The surface that this nanobody covered on ribosomal RNA large subunit methyltransferase H, from Caldicellulosiruptor saccharolyticus, was built mainly of helices and loops. Aromatic and aliphatic side chains lay there among polar and charged ones, and the site extended to the target's C-terminal tail. All structures and binding effects described here were computed, not measured.

Target sequence: MIKVICVGTIKERYFKEAAEEYKKRLSRWTKIEEIEIKEEDENKYRNVEMLLKKEAEKILKHIKEGQYVVVFDINGTQLSSEEFAELLDRKVSKGEEIVFVIGGSNGLADAIKKRANLLISFSKLTFPHQLFRILVYEQIYRGFTIIKGIKYHK

Starting nanobody: QVQLVESGGGLVQPGGSLRLSCAASGFTFSGYYTTWVRQAPGKGPEWIAVILFAGLVIRTDSTKGRFTISRDNAKNTLYLQMTSLKPEDTALYYCAKPDLFPKESDYRGPGTQVTVSS

This is the structural model for those sequences.
């Protein structure tokens, strides 16, 4: 089972449709659940650290002890598509639960990074946060095509 | 060596059309998502469209359906078909190969200039 916890709401129809399509495709191979956490209002907080702490409290409510937590962090481990597919295969084929956490506009609190079992590095290219979420689904989908031996990745 | 080279830009009148091309080499083109980005004078980069690994297309609202991204995997080429061009579409247009989980660097091309003026 795969759980994706996202901070923030997809507002644009085309991003929503893309996310739903990936969840539909993935559901044929694994149970997938998406949880959206409302992004905290920057105007209500004096500093980003307090804002992130509130978001982290909400995120942690959806994470159980024993779940394997993957967080996207610029300083994380660099993986290849094949290495990422191997991670997915190891967890899903054993019936284990894997949880991906995607932060909002302000990133993620240290508490979430400390809870993570794995921090994965990602591209520094500038693109909209909502597109980043879709690209995470894209990479999960790509990982399953590699696992299933589909001749997509050459 | 990963390489991306854009072409097809130029001067065009408002309401006109252009087709941009991005020739890719040095990687398995069909195995990655690719995107078009533009940068207008004095502004930051603006993401326009991406074609995902699964063939799904996502476009920004700012083009309001006037731009269509496509690719030809046999030719390793990404396209941006632009129609109903407006002066605000004037920008340097470039393609990019971002990699969400990089063991390699992200790559972009040098870009092609599109100028929409009467």
């Amino acid at each position: 089972m795969i759980k994706v916890i996202c901070v923030g709401t997809i507002k644009e129809r085309y991003f929503k449709e893309a996310a739903e399509e990936y969840k539909k495709r993935l559901s044929r191979w694994t149970k997938i659940e998406e949880i959206e956490i409302k992004e905290e209002d920057e105007n209500k907080y004096r500093n980003v650290e307090m804002l992130l702490k509130k978001e982290a409290e909400k995120i942690l409510k959806h994470i159980k002890e024993g779940q394997y937590v993957v967080v996207f962090d610029i300083n994380g481990t660099q993986l290849s598509s094949e290495e990422f597919a191997e991670l997915l295969d190891r967890k899903v084929s054993k019936g284990e639960e894997i949880v991906f956490v995607i932060g909002g506009s302000n990133g993620l609190a240290d508490a979430i990074k400390k809870r993570a079992n794995l921090l994965i590095s990602f591209s520094k290219l500038t693109f909209p946060h909502q597109l980043f979420r879709i690209l995470v689904y894209e990479q999960i989908y790509r990982g399953f095509t590699i696992i299933k031996g589909i001749k997509y990745h050459k | 060596q990963v390489q991306l080279v854009e072409s097809g830009g130029g001067l065009v009148q408002p309401g006109g059309s252009l087709r941009l091309s991005c020739a890719a080499s040095g990687f398995t083109f069909s195995g990655y998502y690719t995107t078009w980005v533009r940068q207008a004078p004095g502004k930051g980069p603006e993401w326009i469209a991406v074609i995902l690994f699964a063939g799904l297309v996502i476009r920004t609202d700012s083009t309001k359906g006037r731009f269509t991204i496509s690719r030809d995997n046999a030719k390793n080429t990404l396209y941006l078909q632009m129609t109903s061009l407006k002066p605000e579409d004037t920008a340097l247009y470039y393609c990019a190969k971002p990699d969400l989980f990089p063991k390699e660097s992200d790559y972009r091309g040098p870009g092609t200039q599109v100028t929409v003026s009467s």

Residues were numbered sequentially along each chain, without an antibody numbering scheme. Each mutant was made from the best design so far, called the template, and compared with it. All substitutions were in the binder.

Under A54S+I58V+P98F, predicted binding to the target was better. In CDR2, S54 kept alanine's contact with target Y22 and added a hydrogen bond to it, while V58 retained target F15 but gave up Y14 and A18. In CDR3, proline had touched only target L125, whereas F98 also reached F127 and L135. Both the new hydroxyl and the broader hydrophobic contact were plausible contributors, but their effects could not be separated. This mutant became the template.

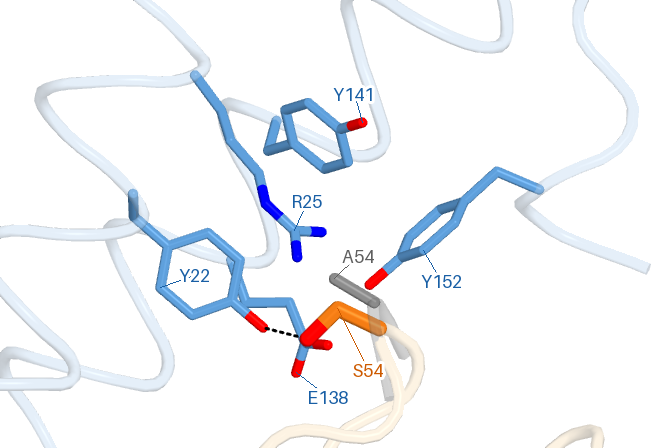
A54S with target Y22, E138 and Y152, showing the old side chain in gray, the new one in orange and target residues in blue. In every panel, a dashed line is a polar contact in that particular model; the discussion ignores those that don't recur across predictions.

For the mutant F53Q+R59W, computed affinity went down. In CDR2, F53 had rested against target E138, R142 and Y152; glutamine hydrogen-bonded to R142 but lost Y152. W59 still lay against target Y14, without the hydrogen bond that arginine had made. Either loss could have been responsible, and the template was kept.

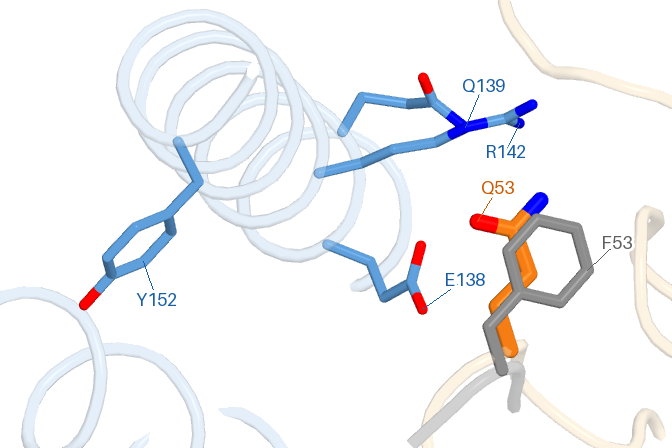
F53Q with target E138, R142 and Y152.

In essence, D99T pushed predicted binding neither up nor down. The CDR3 aspartate had formed a salt bridge with target R142 and a hydrogen bond with Q139, while threonine only grazed the target. Those bonds apparently contributed little, or new ones, such as that from the binder's G31 backbone to target R142, compensated. The template retained D99.

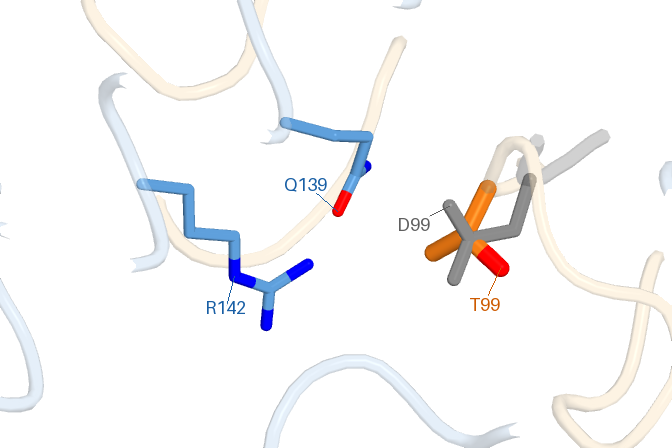
D99T with target Q139 and R142.

The predicted affinity of K103P marked an improvement over the template. This CDR3 lysine had no stable partner in the template, but proline settled against target Q78 and F122. Nearby, binder F101 gained target F122, and binder D106 hydrogen-bonded to the backbone of target K124. Proline restricts the backbone and may have held the loop in a suitable shape. The substitution was carried forward.

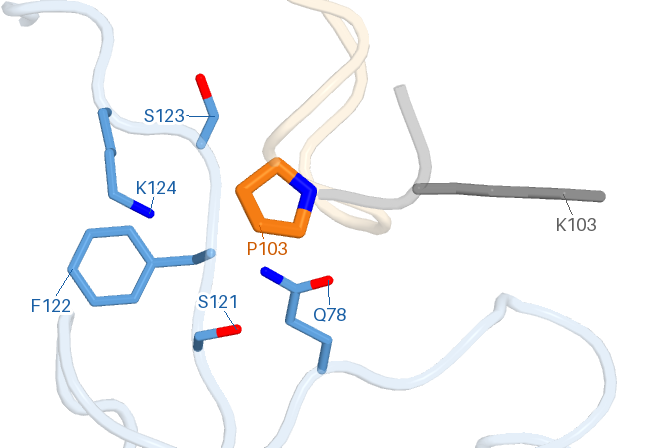
K103P with target Q78, F122 and K124, the old binder overlaid on the new pose.

The binder was altered by L52V+V58A. Its modelled grip on the target was thereby loosened. Both substitutions shortened CDR2 side chains. Leucine had lain against target Y22, which V52 scarcely reached, although A58 still met target F15. Binder W47, in the framework, also lost target L131. Thinner hydrophobic packing was a likely cause, and neither substitution was kept.

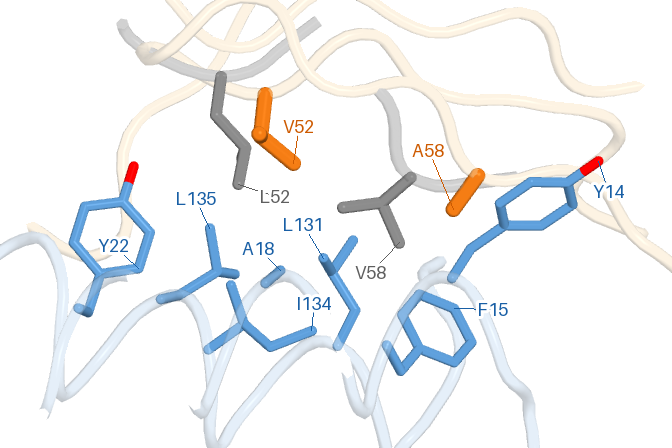
L52V+V58A with target F15, Y22 and L131.

Under F53R, predicted binding was essentially unaffected. Arginine preserved the ring's contacts with target E138, R142 and Y152, adding a salt bridge to E138 and a hydrogen bond to Q139. It also brought a positive charge close to target R142, so attraction and repulsion may have cancelled. The template stayed as it was.

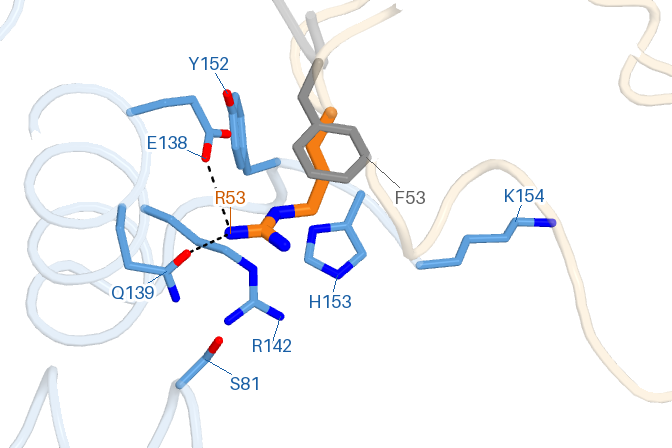
F53R with target E138, Q139, R142 and Y152.

For L52F+S54F, computed affinity fell. F52 reached beyond target Y22 to L131, I134, L135 and E138. F54 lay against target Y141, R142 and their neighbours, but lacked serine's hydrogen bond to Y22. More contact did not mean a better fit, perhaps because that bond was lost or because two added rings crowded CDR2. The mutant was set aside.

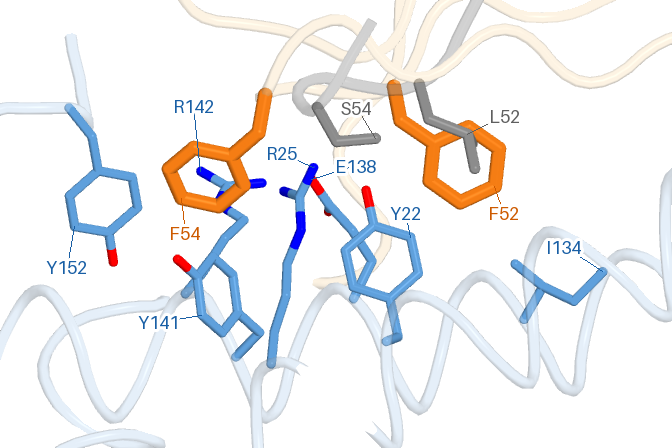
L52F+S54F with target Y22, I134, E138 and Y141.

In effect, D99K+F101I left predicted binding where it was. K99 gave up the salt bridge to target R142, again suggesting that it was dispensable. I101 kept most of phenylalanine's partners, including target F72, F84, I120 and F122, so this hydrophobic cluster seemed to accept an aliphatic side chain. Neither substitution was adopted.

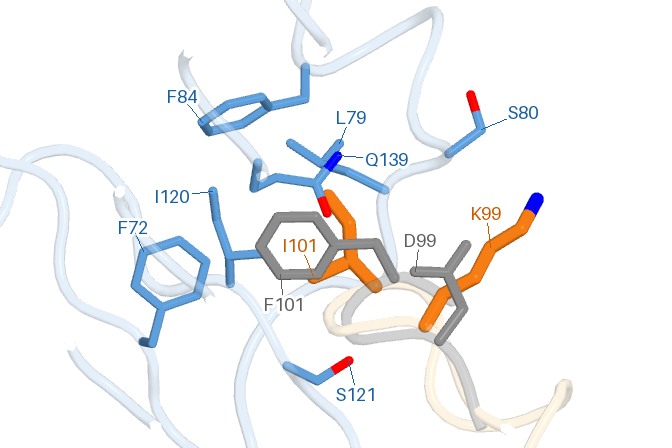
D99K+F101I with target F72, F84, I120 and Q139.

The predicted affinity of A96W+F98Y+D99H marked a decline from the template. Within CDR3, W96 touched only target L125, as alanine had, and Y98 kept target L125 and L135. H99 lost the salt bridge, but that loss had been tolerated before. Extra bulk or a hydroxyl beside the leucines may have disturbed the loop, since binder L100 and F101 both lost target F122. The template was retained.

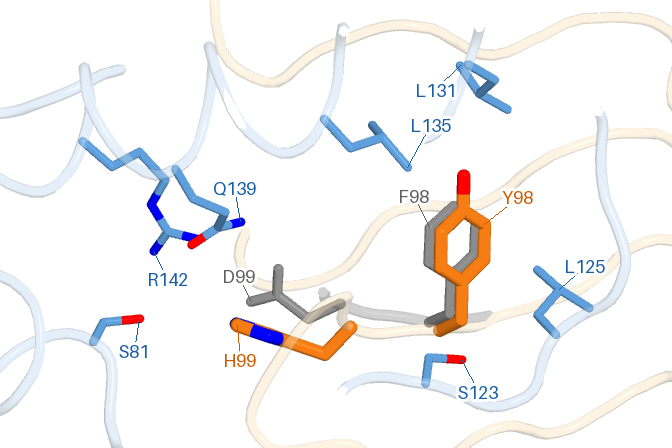
F98Y+D99H with target L125, L135 and R142.

The binder was altered by F53R+S54T+F101L, and its modelled grip was thereby weakened. R53 again paired with target E138, and L101 stayed in the hydrophobic cluster. T54 touched target Y22 and R25 but lost serine's hydrogen bond to Y22 and the backbone bonds to E138 and Y152. Since F53R alone had been neutral, these losses made S54T a plausible, though unproven, cause. None was kept.

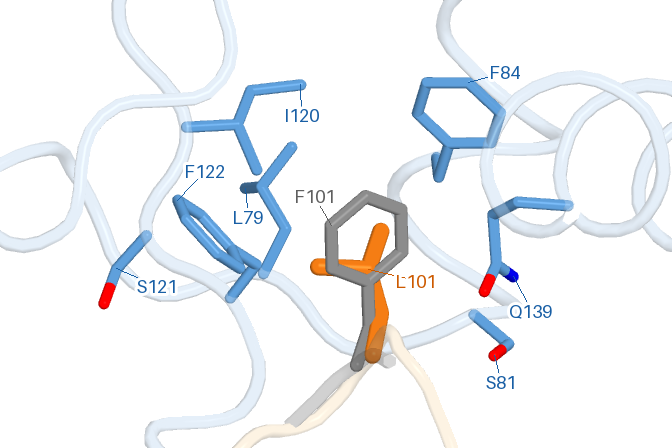
F101L with target F84, I120, F122 and Q139.

Under Y33I, predicted binding was about the same. In CDR1, isoleucine lay against target L135 and E138 as tyrosine had, without the hydrogen bond to E138. Nonpolar contact thus appeared sufficient at this position. The template was left unchanged.

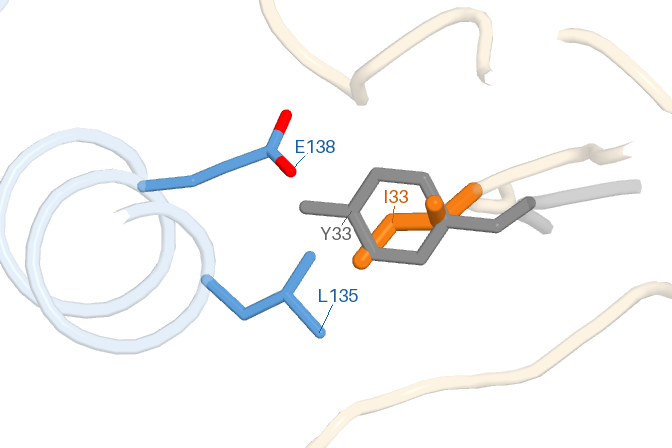
Y33I with target L135 and E138.

For Y33I+F53R, computed affinity went up slightly. I33 gave up tyrosine's hydrogen bond to target E138, while R53 supplied a salt bridge to that residue, though still close to target R142. Each substitution had been neutral alone on this template. Removing the tyrosine may have freed the glutamate to pair better with arginine, but the contacts did not establish this. The double mutant became the template.

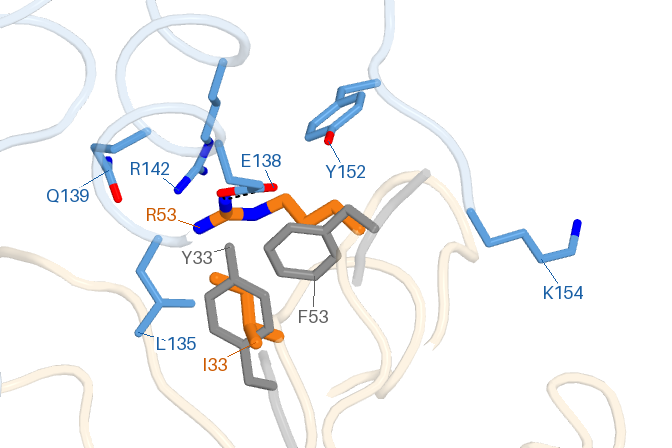
Y33I+F53R with target L135, E138 and R142.

Essentially, T34N moved predicted binding in neither direction. Neither threonine nor asparagine made lasting contact with the target from this CDR1 position, which was consistent with the lack of effect. Threonine was retained.

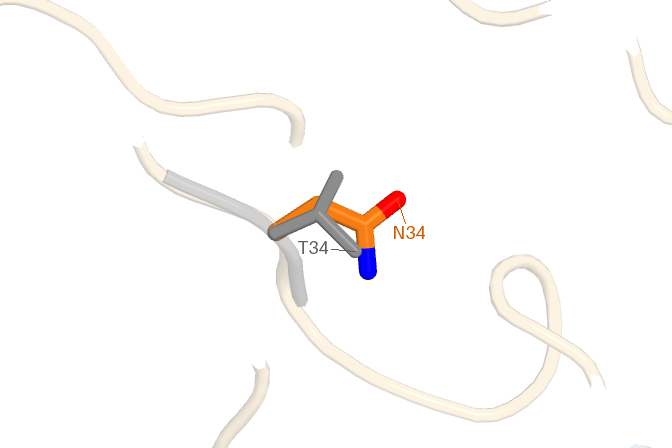
T34N, with no target residue near enough to be drawn.

The predicted affinity of F29L+L56I+F101L showed no real departure from the template. Binder position 29, in CDR1, remained off the interface. At position 56, in CDR2, contact moved from target A18 to Y22 and R25. L101 lost target F72 and L79 but kept F84 and I120 and gained F122. These looked like even exchanges, and none was carried forward.

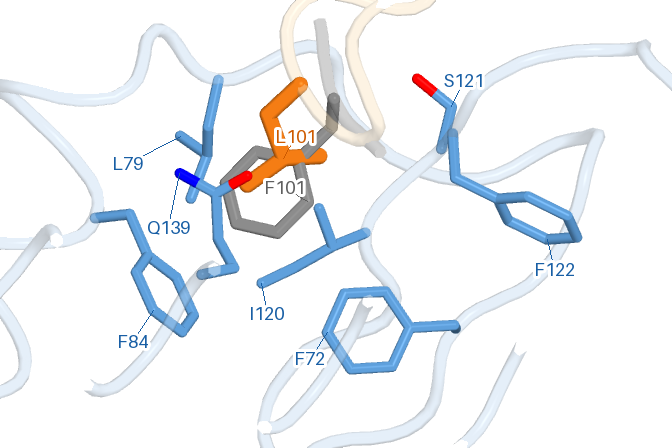
F101L with target F72, L79, F84 and I120.

The binder was altered by P102D. Its modelled grip was thereby loosened. The CDR3 proline had only brushed target L79 and S80, whereas aspartate hydrogen-bonded to target Q78. However, binder F101 lost target L79, and binder W47 lost target F15. Proline may have helped to position its neighbour F101 despite making little contact itself, and it was retained.

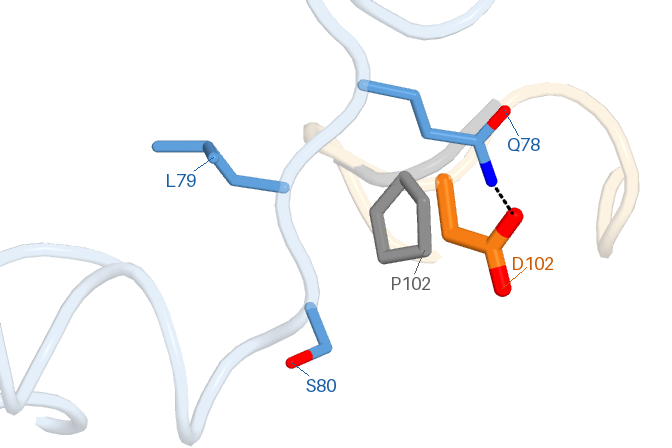
P102D with target Q78, L79 and S80.

Under G55D+F101L+P102D, predicted binding was little changed. In CDR2, where glycine had hardly met the target, D55 hydrogen-bonded to target H153. L101 kept only target F84 and Q139, and D102 again bonded to target Q78. New contacts with the tail may have offset the cost of P102D, or proline may have mattered less beside leucine. The template stood.

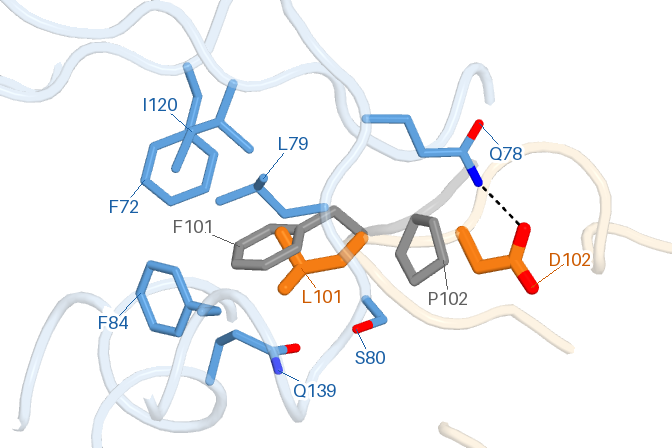
F101L+P102D with target Q78, F84 and Q139.

For R59M+F101H+E104S, computed affinity dropped steeply. Binder R59 and E104 had made only marginal contacts; M59 now lay against target Y14, and S104 had no stable partner. H101 formed hydrogen bonds to target Q139 and the L79 backbone, but lost F72, F84 and I120. Withdrawal of this more polar ring from the hydrophobic cluster was the likeliest explanation, although F101H was not tested alone. The mutant was discarded.

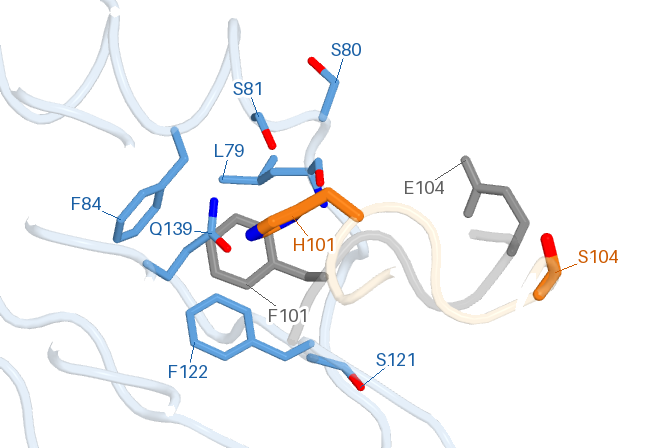
F101H+E104S with target L79, F84 and Q139.

Overall, S54Y+F98M+D106S pushed predicted binding downward. Y54 touched target E21, Y22 and R25 and bonded to the A18 backbone, but lost the hydrogen bond to Y22. M98 exchanged target L125 for L131, and S106 lost aspartate's hydrogen bonds to target S123 and the K124 backbone. The whole binder also shifted on the target, making the cause hard to assign. The template was kept.

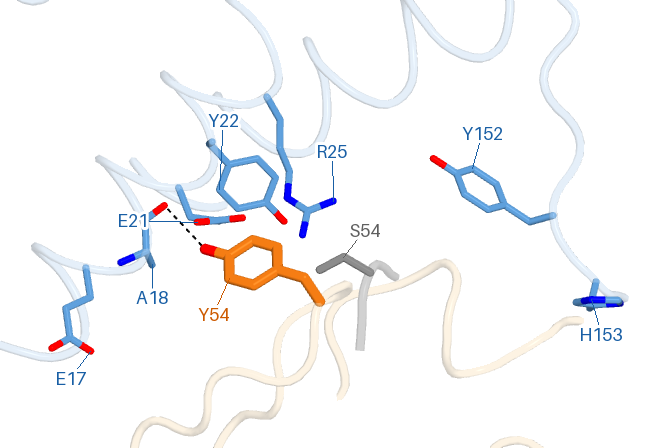
S54Y with target A18, E21, Y22 and R25.

The predicted affinity of G31D+F101L was about level with that of the template. Binder position 31, in CDR1, had no stable contact before or after. L101 held target F72, F84 and I120 and added backbone hydrogen bonds to target S81 and Q139. Leucine again seemed an adequate replacement for phenylalanine, but the mutant was not adopted.

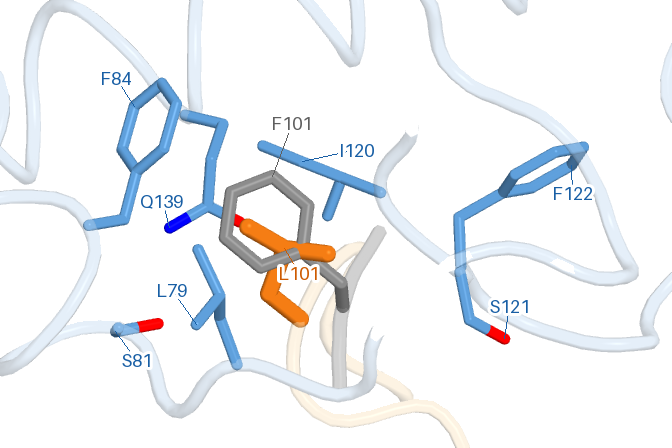
F101L with target S81, F84, I120 and Q139.

The best design therefore carried Y33I+F53R+A54S+I58V+P98F+K103P. It was predicted to bind far better than the starting nanobody, and its interface was modelled with moderate confidence.

Final sequence: QVQLVESGGGLVQPGGSLRLSCAASGFTFSGYITTWVRQAPGKGPEWIAVILRSGLVVRTDSTKGRFTISRDNAKNTLYLQMTSLKPEDTALYYCAKFDLFPPESDYRGPGTQVTVSS

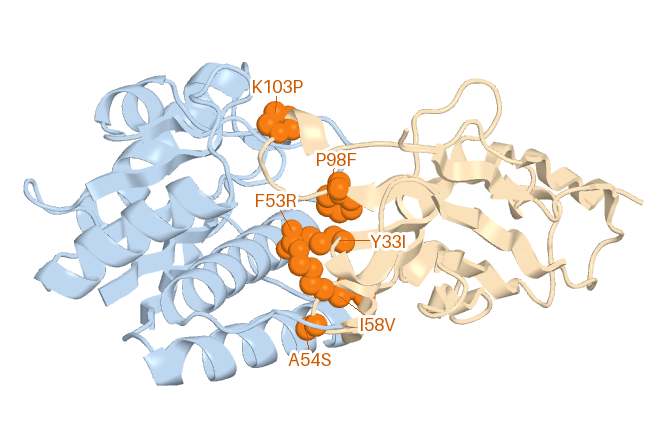
The final complex, with the target in pale blue, the binder in pale orange and side chains that differ from the start as orange spheres.

Against this target, the predictions favored a largely hydrophobic CDR3. Binder F98 covered target L125, F127 and L135, while binder L100 met target F122, F132 and V136 and paired its backbone with S123. Position 101 suited a nonpolar side chain facing target F84 and I120: phenylalanine, or in several combinations leucine or isoleucine. Proline was preferred at 103 and, as a single comparison with aspartate, at 102. Binder D106 supplied hydrogen bonds alongside, whereas the salt bridge from D99 appeared optional.

Elsewhere, the predictions favored leucine at 52 and a small, hydrogen-bonding serine at 54, both against target Y22, with binder W47 and V58 covering target F15. Binder I33 and R53 gave a slight advantage near target E138, but only together. The substitutions to avoid, inferred from mutants with several changes, were larger residues at 54, shortening 52 and 58 together, and above all histidine at 101.